# Interface edits in an antibody Fv against a VapC family toxin

The target is a bacterial VapC family toxin from a type II toxin-antitoxin system. Its site is mostly helical, with aromatic side chains bordered by acidic residues and a loop lysine. All structures and binding outcomes here were computational predictions, and none came from an assay.

Target: MKKYFIDTNYFLRFFLKEEKKQFDIIYSLFQKGINKEVKLFTSVVVFFEIYWVLSSFYKKKKNKIIEFLKKILKLNFIEFENRLILEEAVNFFQKFNLDLEDCYNLAYAKLKKANQFATFDQILNKLSAENLR

Starting Fv: VH: EVQLVESGGGLVQPGGSLRLSCAASGFTFYGLIESWVRQAPGKGLEWVASILADIGMTDYADSVKGRFTISADTSKNTAYLQMNSLRAEDTAVYYCARGRFRSAKSALWGQGTLVTVSS VL: DIQMTQSPSSLSASVGDRVTITCRASQDLSKRLAWYQQKPGKAPKLLIYSRSKQRSGVPSRFSGSGSGTDFTLTISSLQPEDFATYYCQQYYQAPYTFGQGTKVEIK

Co-folded model of the target and the binder:
Amino acid sequence: MKKYFIDTNYFLRFFLKEEKKQFDIIYSLFQKGINKEVKLFTSVVVFFEIYWVLSSFYKKKKNKIIEFLKKILKLNFIEFENRLILEEAVNFFQKFNLDLEDCYNLAYAKLKKANQFATFDQILNKLSAENLR
Amino acid sequence: EVQLVESGGGLVQPGGSLRLSCAASGFTFYGLIESWVRQAPGKGLEWVASILADIGMTDYADSVKGRFTISADTSKNTAYLQMNSLRAEDTAVYYCARGRFRSAKSALWGQGTLVTVSS
Amino acid sequence: DIQMTQSPSSLSASVGDRVTITCRASQDLSKRLAWYQQKPGKAPKLLIYSRSKQRSGVPSRFSGSGSGTDFTLTISSLQPEDFATYYCQQYYQAPYTFGQGTKVEIK
Repeated sequence: MKKYFIDTNYFLRFFLKEEKKQFDIIYSLFQKGINKEVKLFTSVVVFFEIYWVLSSFYKKKKNKIIEFLKKILKLNFIEFENRLILEEAVNFFQKFNLDLEDCYNLAYAKLKKANQFATFDQILNKLSAENLR
Repeated sequence: EVQLVESGGGLVQPGGSLRLSCAASGFTFYGLIESWVRQAPGKGLEWVASILADIGMTDYADSVKGRFTISADTSKNTAYLQMNSLRAEDTAVYYCARGRFRSAKSALWGQGTLVTVSS
Repeated sequence: DIQMTQSPSSLSASVGDRVTITCRASQDLSKRLAWYQQKPGKAPKLLIYSRSKQRSGVPSRFSGSGSGTDFTLTISSLQPEDFATYYCQQYYQAPYTFGQGTKVEIK
């Protein structure tokens, strides 16, 4: 069975539909993944690049970025590196005034049963004490 | 160690064109953002353009849209700024800068190249 | 576009003084705020990123803080080599705007 790594632009072109020909190519591949004819997977690096591109180049507001990231994580036919940690990171991103990277690190620390962050950031220090008990 | 070296600056008449190059030595990562930042004599820093070369995304300051084009050749580890229809107000030192993945913050800077637009 | 308002535009201080420089953004930046130092004739140098994270090799007297839209760069004990202009920059979304700069003069 062929395995395909799904790059950042595949997610962006699929959901934003800016390029018809590219969308059709991606849709065809995703259908093969849904039908289990191929295996599709991606990485945390791609997930964070999507976040950055949406905020920086597409200039989406935070709530729209969260909606987009949640839609991506619902693509159950695509294997995501650390999907459960990414889902928790998005929940923290919605809840706290932190960037997504800090939210991911907080979610990862929680998975590893850390008691607190070793950090000089007072906001992150307080949040970690409240959320890692 | 990674270094950035700008080239292509010089004296040009209004309405003219220049192409700036920013060559990097050393290791390159996916997801790098490359930026051009300029500083007119005695003035502050002004962001000009950025490119995220691995996905082909670009953006520009309003003051240069339609006149300047940023591009990258990842095989040569080099970014370019094509400057057309130059104006006196484009006179500045042009820095290239590179940020880490997921960030336009500029951790690496070149030493700048002077562009003078004058009759 | 995100506006960055930096103050003061200049200041004079003595060696050993505590110096603070402020920067206000027109919207929340999700911590994507950087501080740069630029000495005359030199390229800018990144000091602080993610609002409060110090870049490796930067002296410990430089710190960043802030919340929401208000950010502060602090130099806890000013040294002669800290004579420079300091800039904040938001890197949340393009255009990646800089503050107008703060010139720090050593008296």

Numbering is sequential along each chain, not by an antibody scheme. Each trial edited the parent sequence, the best design up to then.

## Trial 1: light-chain Q93->A

The model suggested that Q93->A left affinity about where it was. This CDR-L3 glutamine had packed against target S56 and K59, and alanine kept only K59. The long side chain seemed dispensable, and the parent sequence stayed.

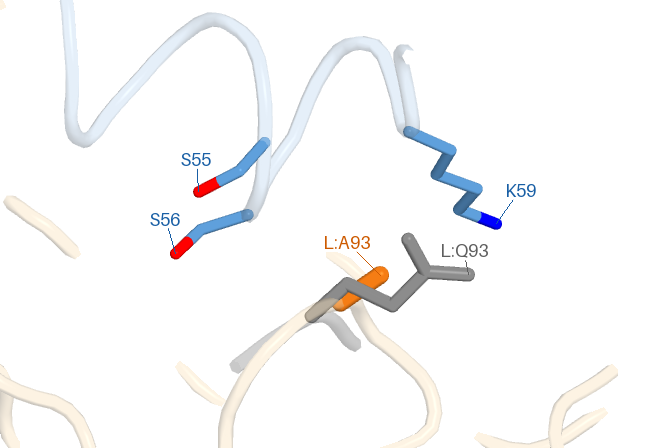
Light-chain Q93->A with target S55, S56 and K59 (old side chain gray, new orange, target blue). These views use one predicted model apiece and draw its polar contacts as dashes; the discussion ignores those that don't recur across predictions.

## Trial 2: heavy-chain D54->R/I55->L

Under D54->R/I55->L, interaction was predicted to be favoured. In CDR-H2, aspartate had sat near the like-charged target E49, whereas arginine formed salt bridges with E49 and D7. Leucine kept isoleucine's packing on target T8 and N9, trading V53 for E49. Relieved repulsion was a plausible cause, though neither edit was tested alone. Both were carried forward.

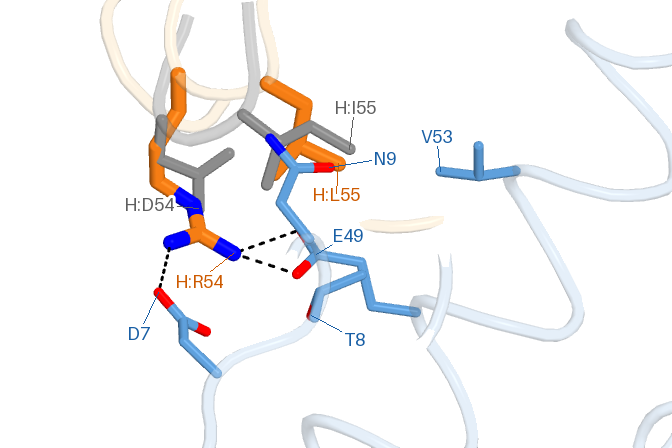
Heavy-chain D54->R/I55->L with target D7, T8, N9, E49 and V53.

## Trial 3: heavy-chain I33->Y and light-chain K31->N

All told, this variant was predicted to bind more weakly. Heavy-chain I33 had packed on target W52 and F57, while light-chain K31 had paired with target D102 and D121. The variant could not be placed reliably, so crowding and lost charge remained guesses. The parent sequence stayed.

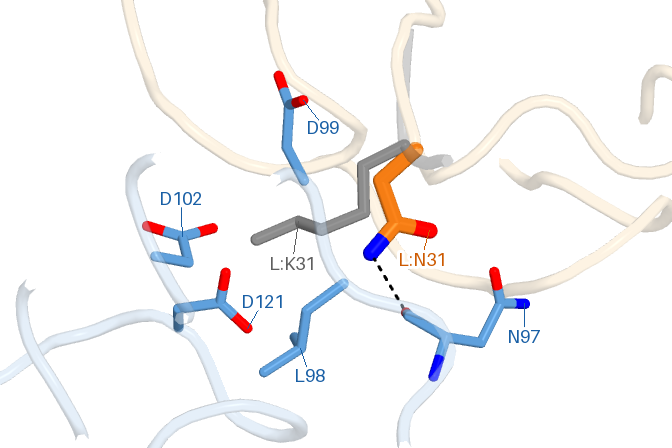
Light-chain K31->N with target L98, D102 and D121.

## Trial 4: light-chain S30->I/Q93->N/Y96->W

Once these edits were made, the modelled grip tightened. Isoleucine packed against target N97, L98 and D99, which serine had only grazed. Asparagine kept glutamine's contacts, and tryptophan added target F57 to tyrosine's contact with S56. Fuller packing may have outweighed losses elsewhere, including light-chain K31's bridge to target D121. The edits were carried forward together.

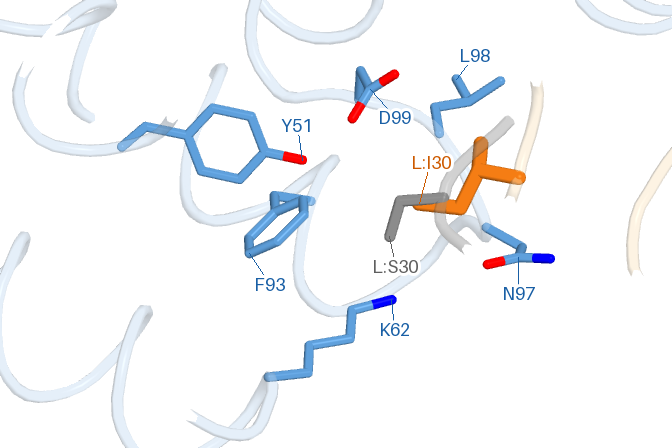
Light-chain S30->I with target N97, L98 and D99.

## Trial 5: heavy-chain L55->W and light-chain R51->Y

Versus the parent sequence, this variant was probably the weaker binder. Tryptophan added target N9 to leucine's contacts with T8 and E49. In CDR-L2, tyrosine replaced arginine's salt bridge to target D121 with hydrogen bonds and packing, which may have been a poor trade at an acidic patch. Both edits were dropped.

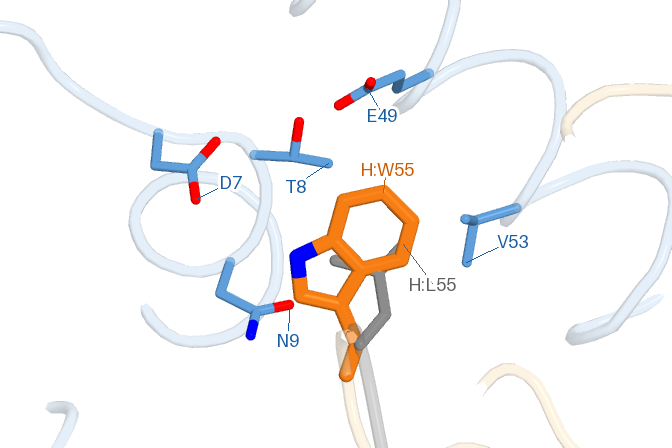
Heavy-chain L55->W with target T8, N9 and E49.

## Trial 6: heavy-chain L55->R and light-chain I30->T/Y92->E

The model suggested that these edits lowered affinity. The new arginine bridged target D7 and E49, but heavy-chain R54 lost D7, so the arginines may have competed. Threonine offered a less hydrophobic surface to the same target loop, and glutamate, like tyrosine, made little contact. None was retained.

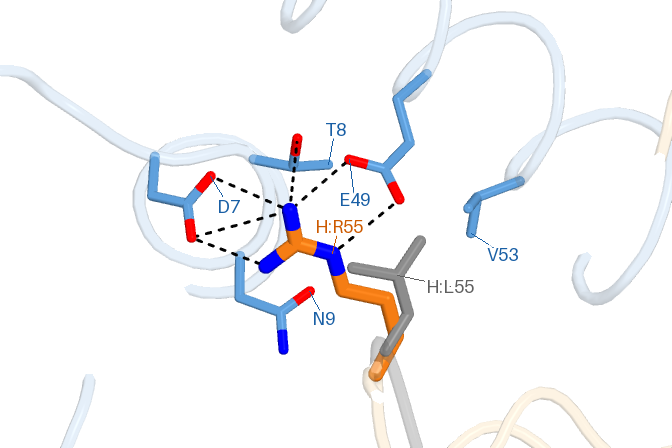
Heavy-chain L55->R with target D7, T8, N9 and E49.

## Trial 7: heavy-chain D59->P

Under D59->P, predicted interaction was favoured. This CDR-H2 position gave up a salt bridge with target K59 and packed on target F57 instead. A compact nonpolar ring apparently suited that aromatic neighbour better than a carboxylate, and proline may also have stiffened the backbone. It was carried forward.

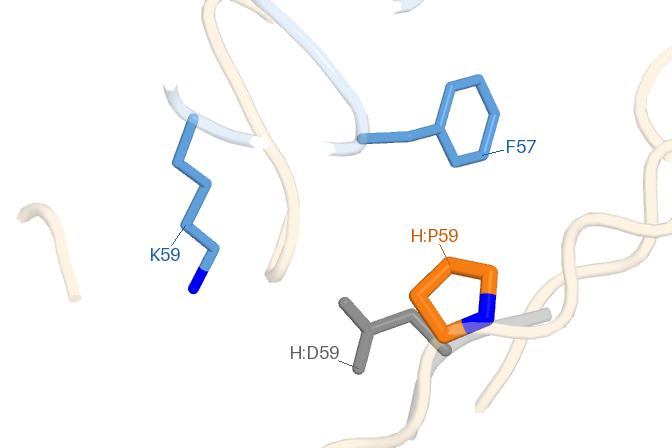
Heavy-chain D59->P with target F57 and K59.

## Trial 8: heavy-chain P59->D and light-chain A94->M

All told, computed binding was weaker with this pair. Aspartate lost proline's packing on target F57 without regaining the salt bridge. Methionine kept alanine's backbone hydrogen bonds and reached F57, but light-chain W96 lost that contact. Undoing the previous gain probably contributed, and the parent sequence stayed.

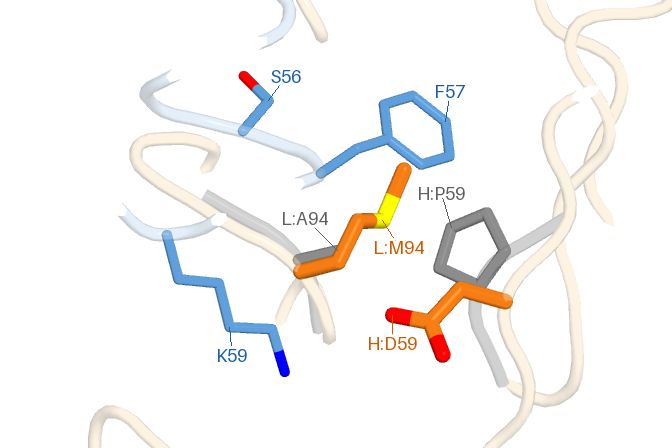
Heavy-chain P59->D and light-chain A94->M with target S56, F57 and K59.

## Trial 9: heavy-chain M57->L/S103->G

With M57->L/S103->G in place, the Fv was expected to grip more tightly. Methionine had packed on target F57 and Y58, whereas leucine lay against V53 and F57. In CDR-H3, glycine brushed target W52, where serine had made no lasting contact. Either a better hydrophobic fit or a freer loop could have helped. Both were carried forward.

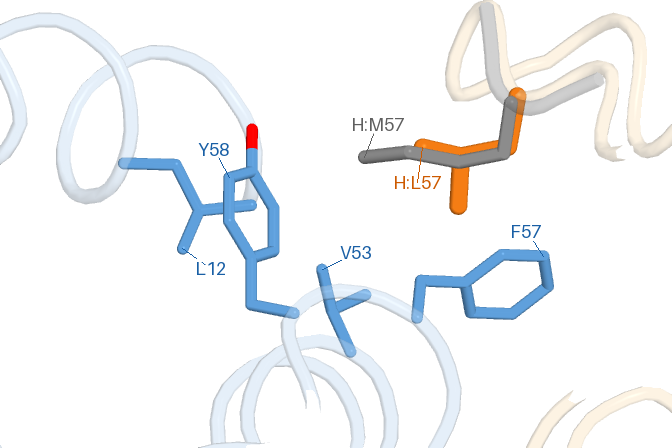
Heavy-chain M57->L with target V53, F57 and Y58.

## Trial 10: light-chain D28->E/R51->N

Versus the parent sequence, this variant was predicted to be a much weaker binder. The longer glutamate lost aspartate's hydrogen bond to target N97. Asparagine lost arginine's salt bridge to target D121 and its packing on I123. Light-chain K31 picked up D121, apparently without compensating, and the edits were dropped.

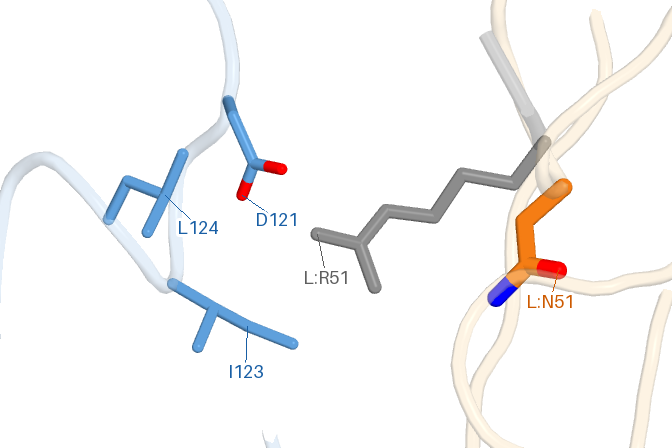
Light-chain R51->N with target D121, I123 and L124.

## Trial 11: heavy-chain I33->V and light-chain R32->I/P95->L

The model suggested that these edits left affinity far lower. In CDR-L1, R32 had hydrogen-bonded to target Y51, S55 and S56, packed on W52 and bridged D99, and isoleucine kept none of this. The other positions had scarcely touched the target, making the arginine the likeliest, though unisolated, cause. The parent sequence stayed.

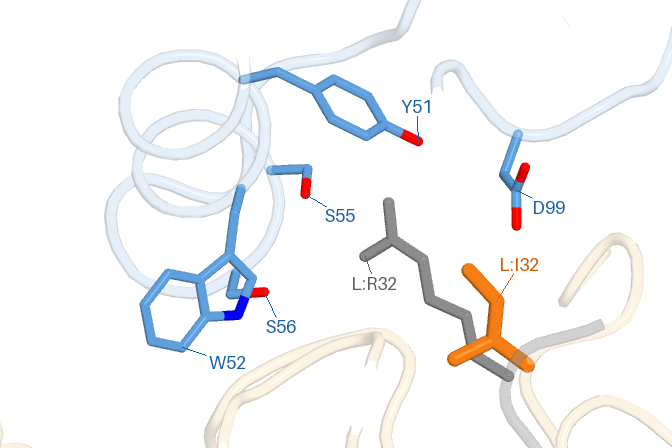
Light-chain R32->I with target Y51, W52, S55, S56 and D99.

## Trial 12: heavy-chain R102->G/G103->F and light-chain N93->E

Under these edits, modelled interaction was disfavoured. Glycine gave up arginine's packing on target F48 and W52 and its salt bridge with E101, while phenylalanine found no steady partner. Glutamate kept asparagine's contacts with target S56 and K59. Stripping the CDR-H3 arginine was a likely cost, and no edit was retained.

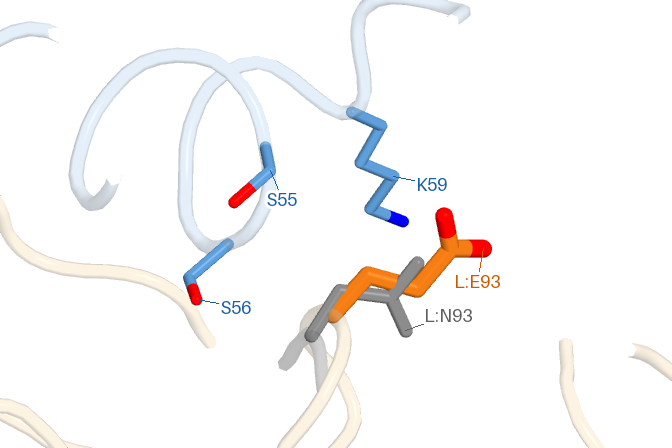
Light-chain N93->E with target S55, S56 and K59.

## Trial 13: heavy-chain R54->K and light-chain N93->D

All told, this variant was predicted to bind far more weakly. Lysine kept the bridge to target E49, and aspartate still packed on target S56 and K59. Only light-chain W96's contact with S56 disappeared, so the contacts did not explain a drop this large. The parent sequence stayed.

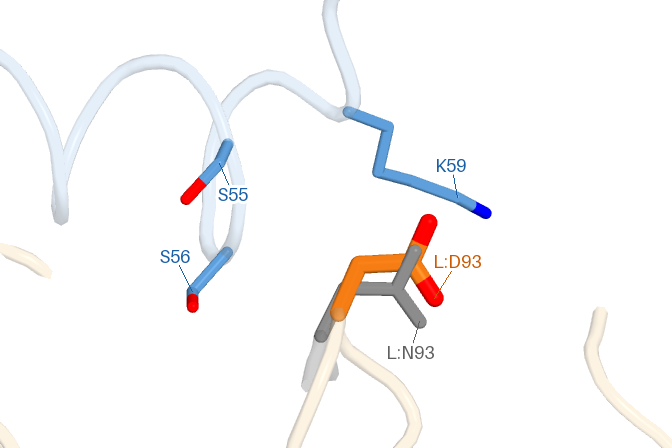
Light-chain N93->D with target S55, S56 and K59.

## Trial 14: light-chain A94->S

Once A94->S was made, the computed grip was about as tight as before. The hydrogen bonds to target S56 and K59 came from this position's backbone, which presumably explained why another small residue served. The edit was not retained.

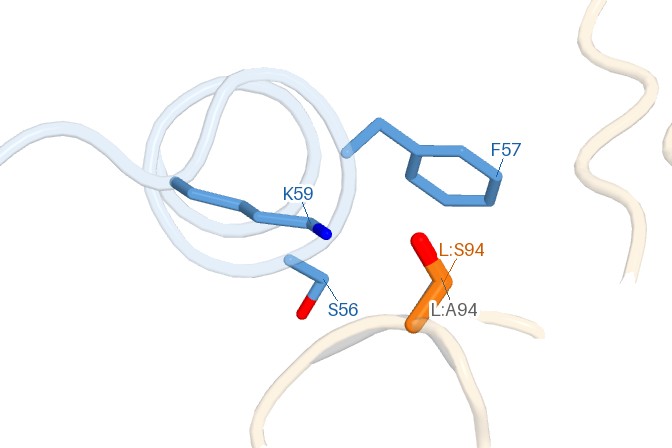
Light-chain A94->S with target S56, F57 and K59.

## Trial 15: light-chain R32->H/Y92->W

Versus the parent sequence, this was probably the weaker binder. Histidine, shorter and mostly uncharged, only grazed target D99 in place of arginine's network. Tryptophan kept the backbone bond to target S56 and added packing on S55. As in trial 11, heavy-chain F101 and R102 also lost packing, suggesting that light-chain R32 helped seat the Fv. Both edits were dropped.

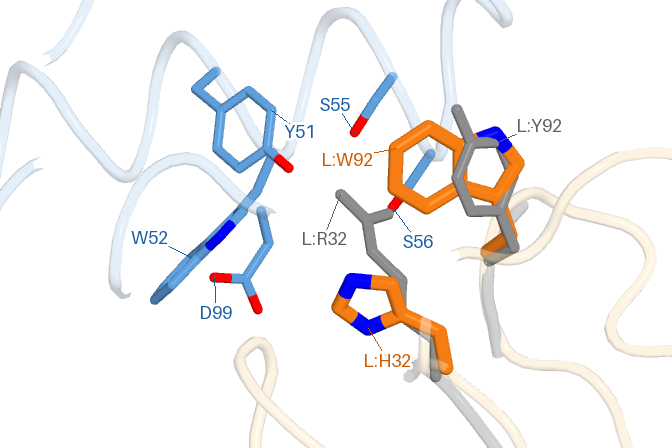
Light-chain R32->H/Y92->W with target Y51, W52, S55, S56 and D99.

## Trial 16: light-chain Y92->F

The model suggested that Y92->F left affinity essentially unchanged. The backbone hydrogen bond to target S56 survived, and the tyrosine hydroxyl appeared unnecessary. The parent sequence stayed.

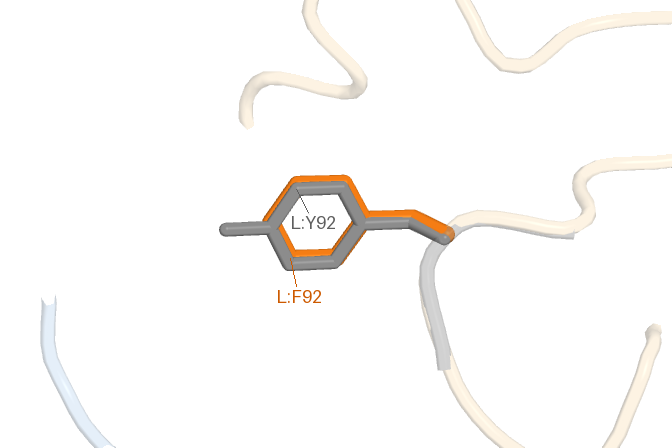
Light-chain Y92->F, with no target residue close enough to be drawn.

## The resulting design and the target's preferences

The best design came from trial 9, carrying heavy-chain D54->R/I55->L/M57->L/D59->P/S103->G and light-chain S30->I/Q93->N/Y96->W. It was predicted to bind far better than the starting Fv, with a confidently modelled interface.

Final Fv: VH: EVQLVESGGGLVQPGGSLRLSCAASGFTFYGLIESWVRQAPGKGLEWVASILARLGLTPYADSVKGRFTISADTSKNTAYLQMNSLRAEDTAVYYCARGRFRGAKSALWGQGTLVTVSS VL: DIQMTQSPSSLSASVGDRVTITCRASQDLIKRLAWYQQKPGKAPKLLIYSRSKQRSGVPSRFSGSGSGTDFTLTISSLQPEDFATYYCQQYYNAPWTFGQGTKVEIK

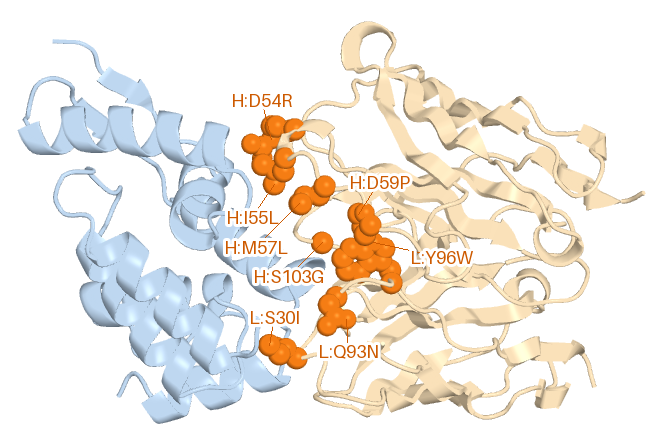
The final complex, target pale blue and binder pale orange, with side chains changed from the start as orange spheres.

The predictions favoured nonpolar packing around target W52, V53 and F57, supplied by heavy-chain L57, P59 and F101 and light-chain Y91 and W96. Heavy-chain L55 against target T8 and light-chain I30 against target N97 to D99 extended that packing.

For the target's acidic border, they favoured long basic side chains: heavy-chain R54 for E49 and R102 for E101, and light-chain R32 for D99, K31 for D102 and R51 for D121. Every variant replacing one of these was predicted to bind more weakly, though always alongside other edits. Light-chain 92 and 94 bonded through their backbones and tolerated conservative changes.

The predictions argued against an acid at heavy-chain 59, despite the nearby target K59. Less certainly, they also argued against acids at heavy-chain 54 or light-chain 93, and against tryptophan or arginine at heavy-chain 55.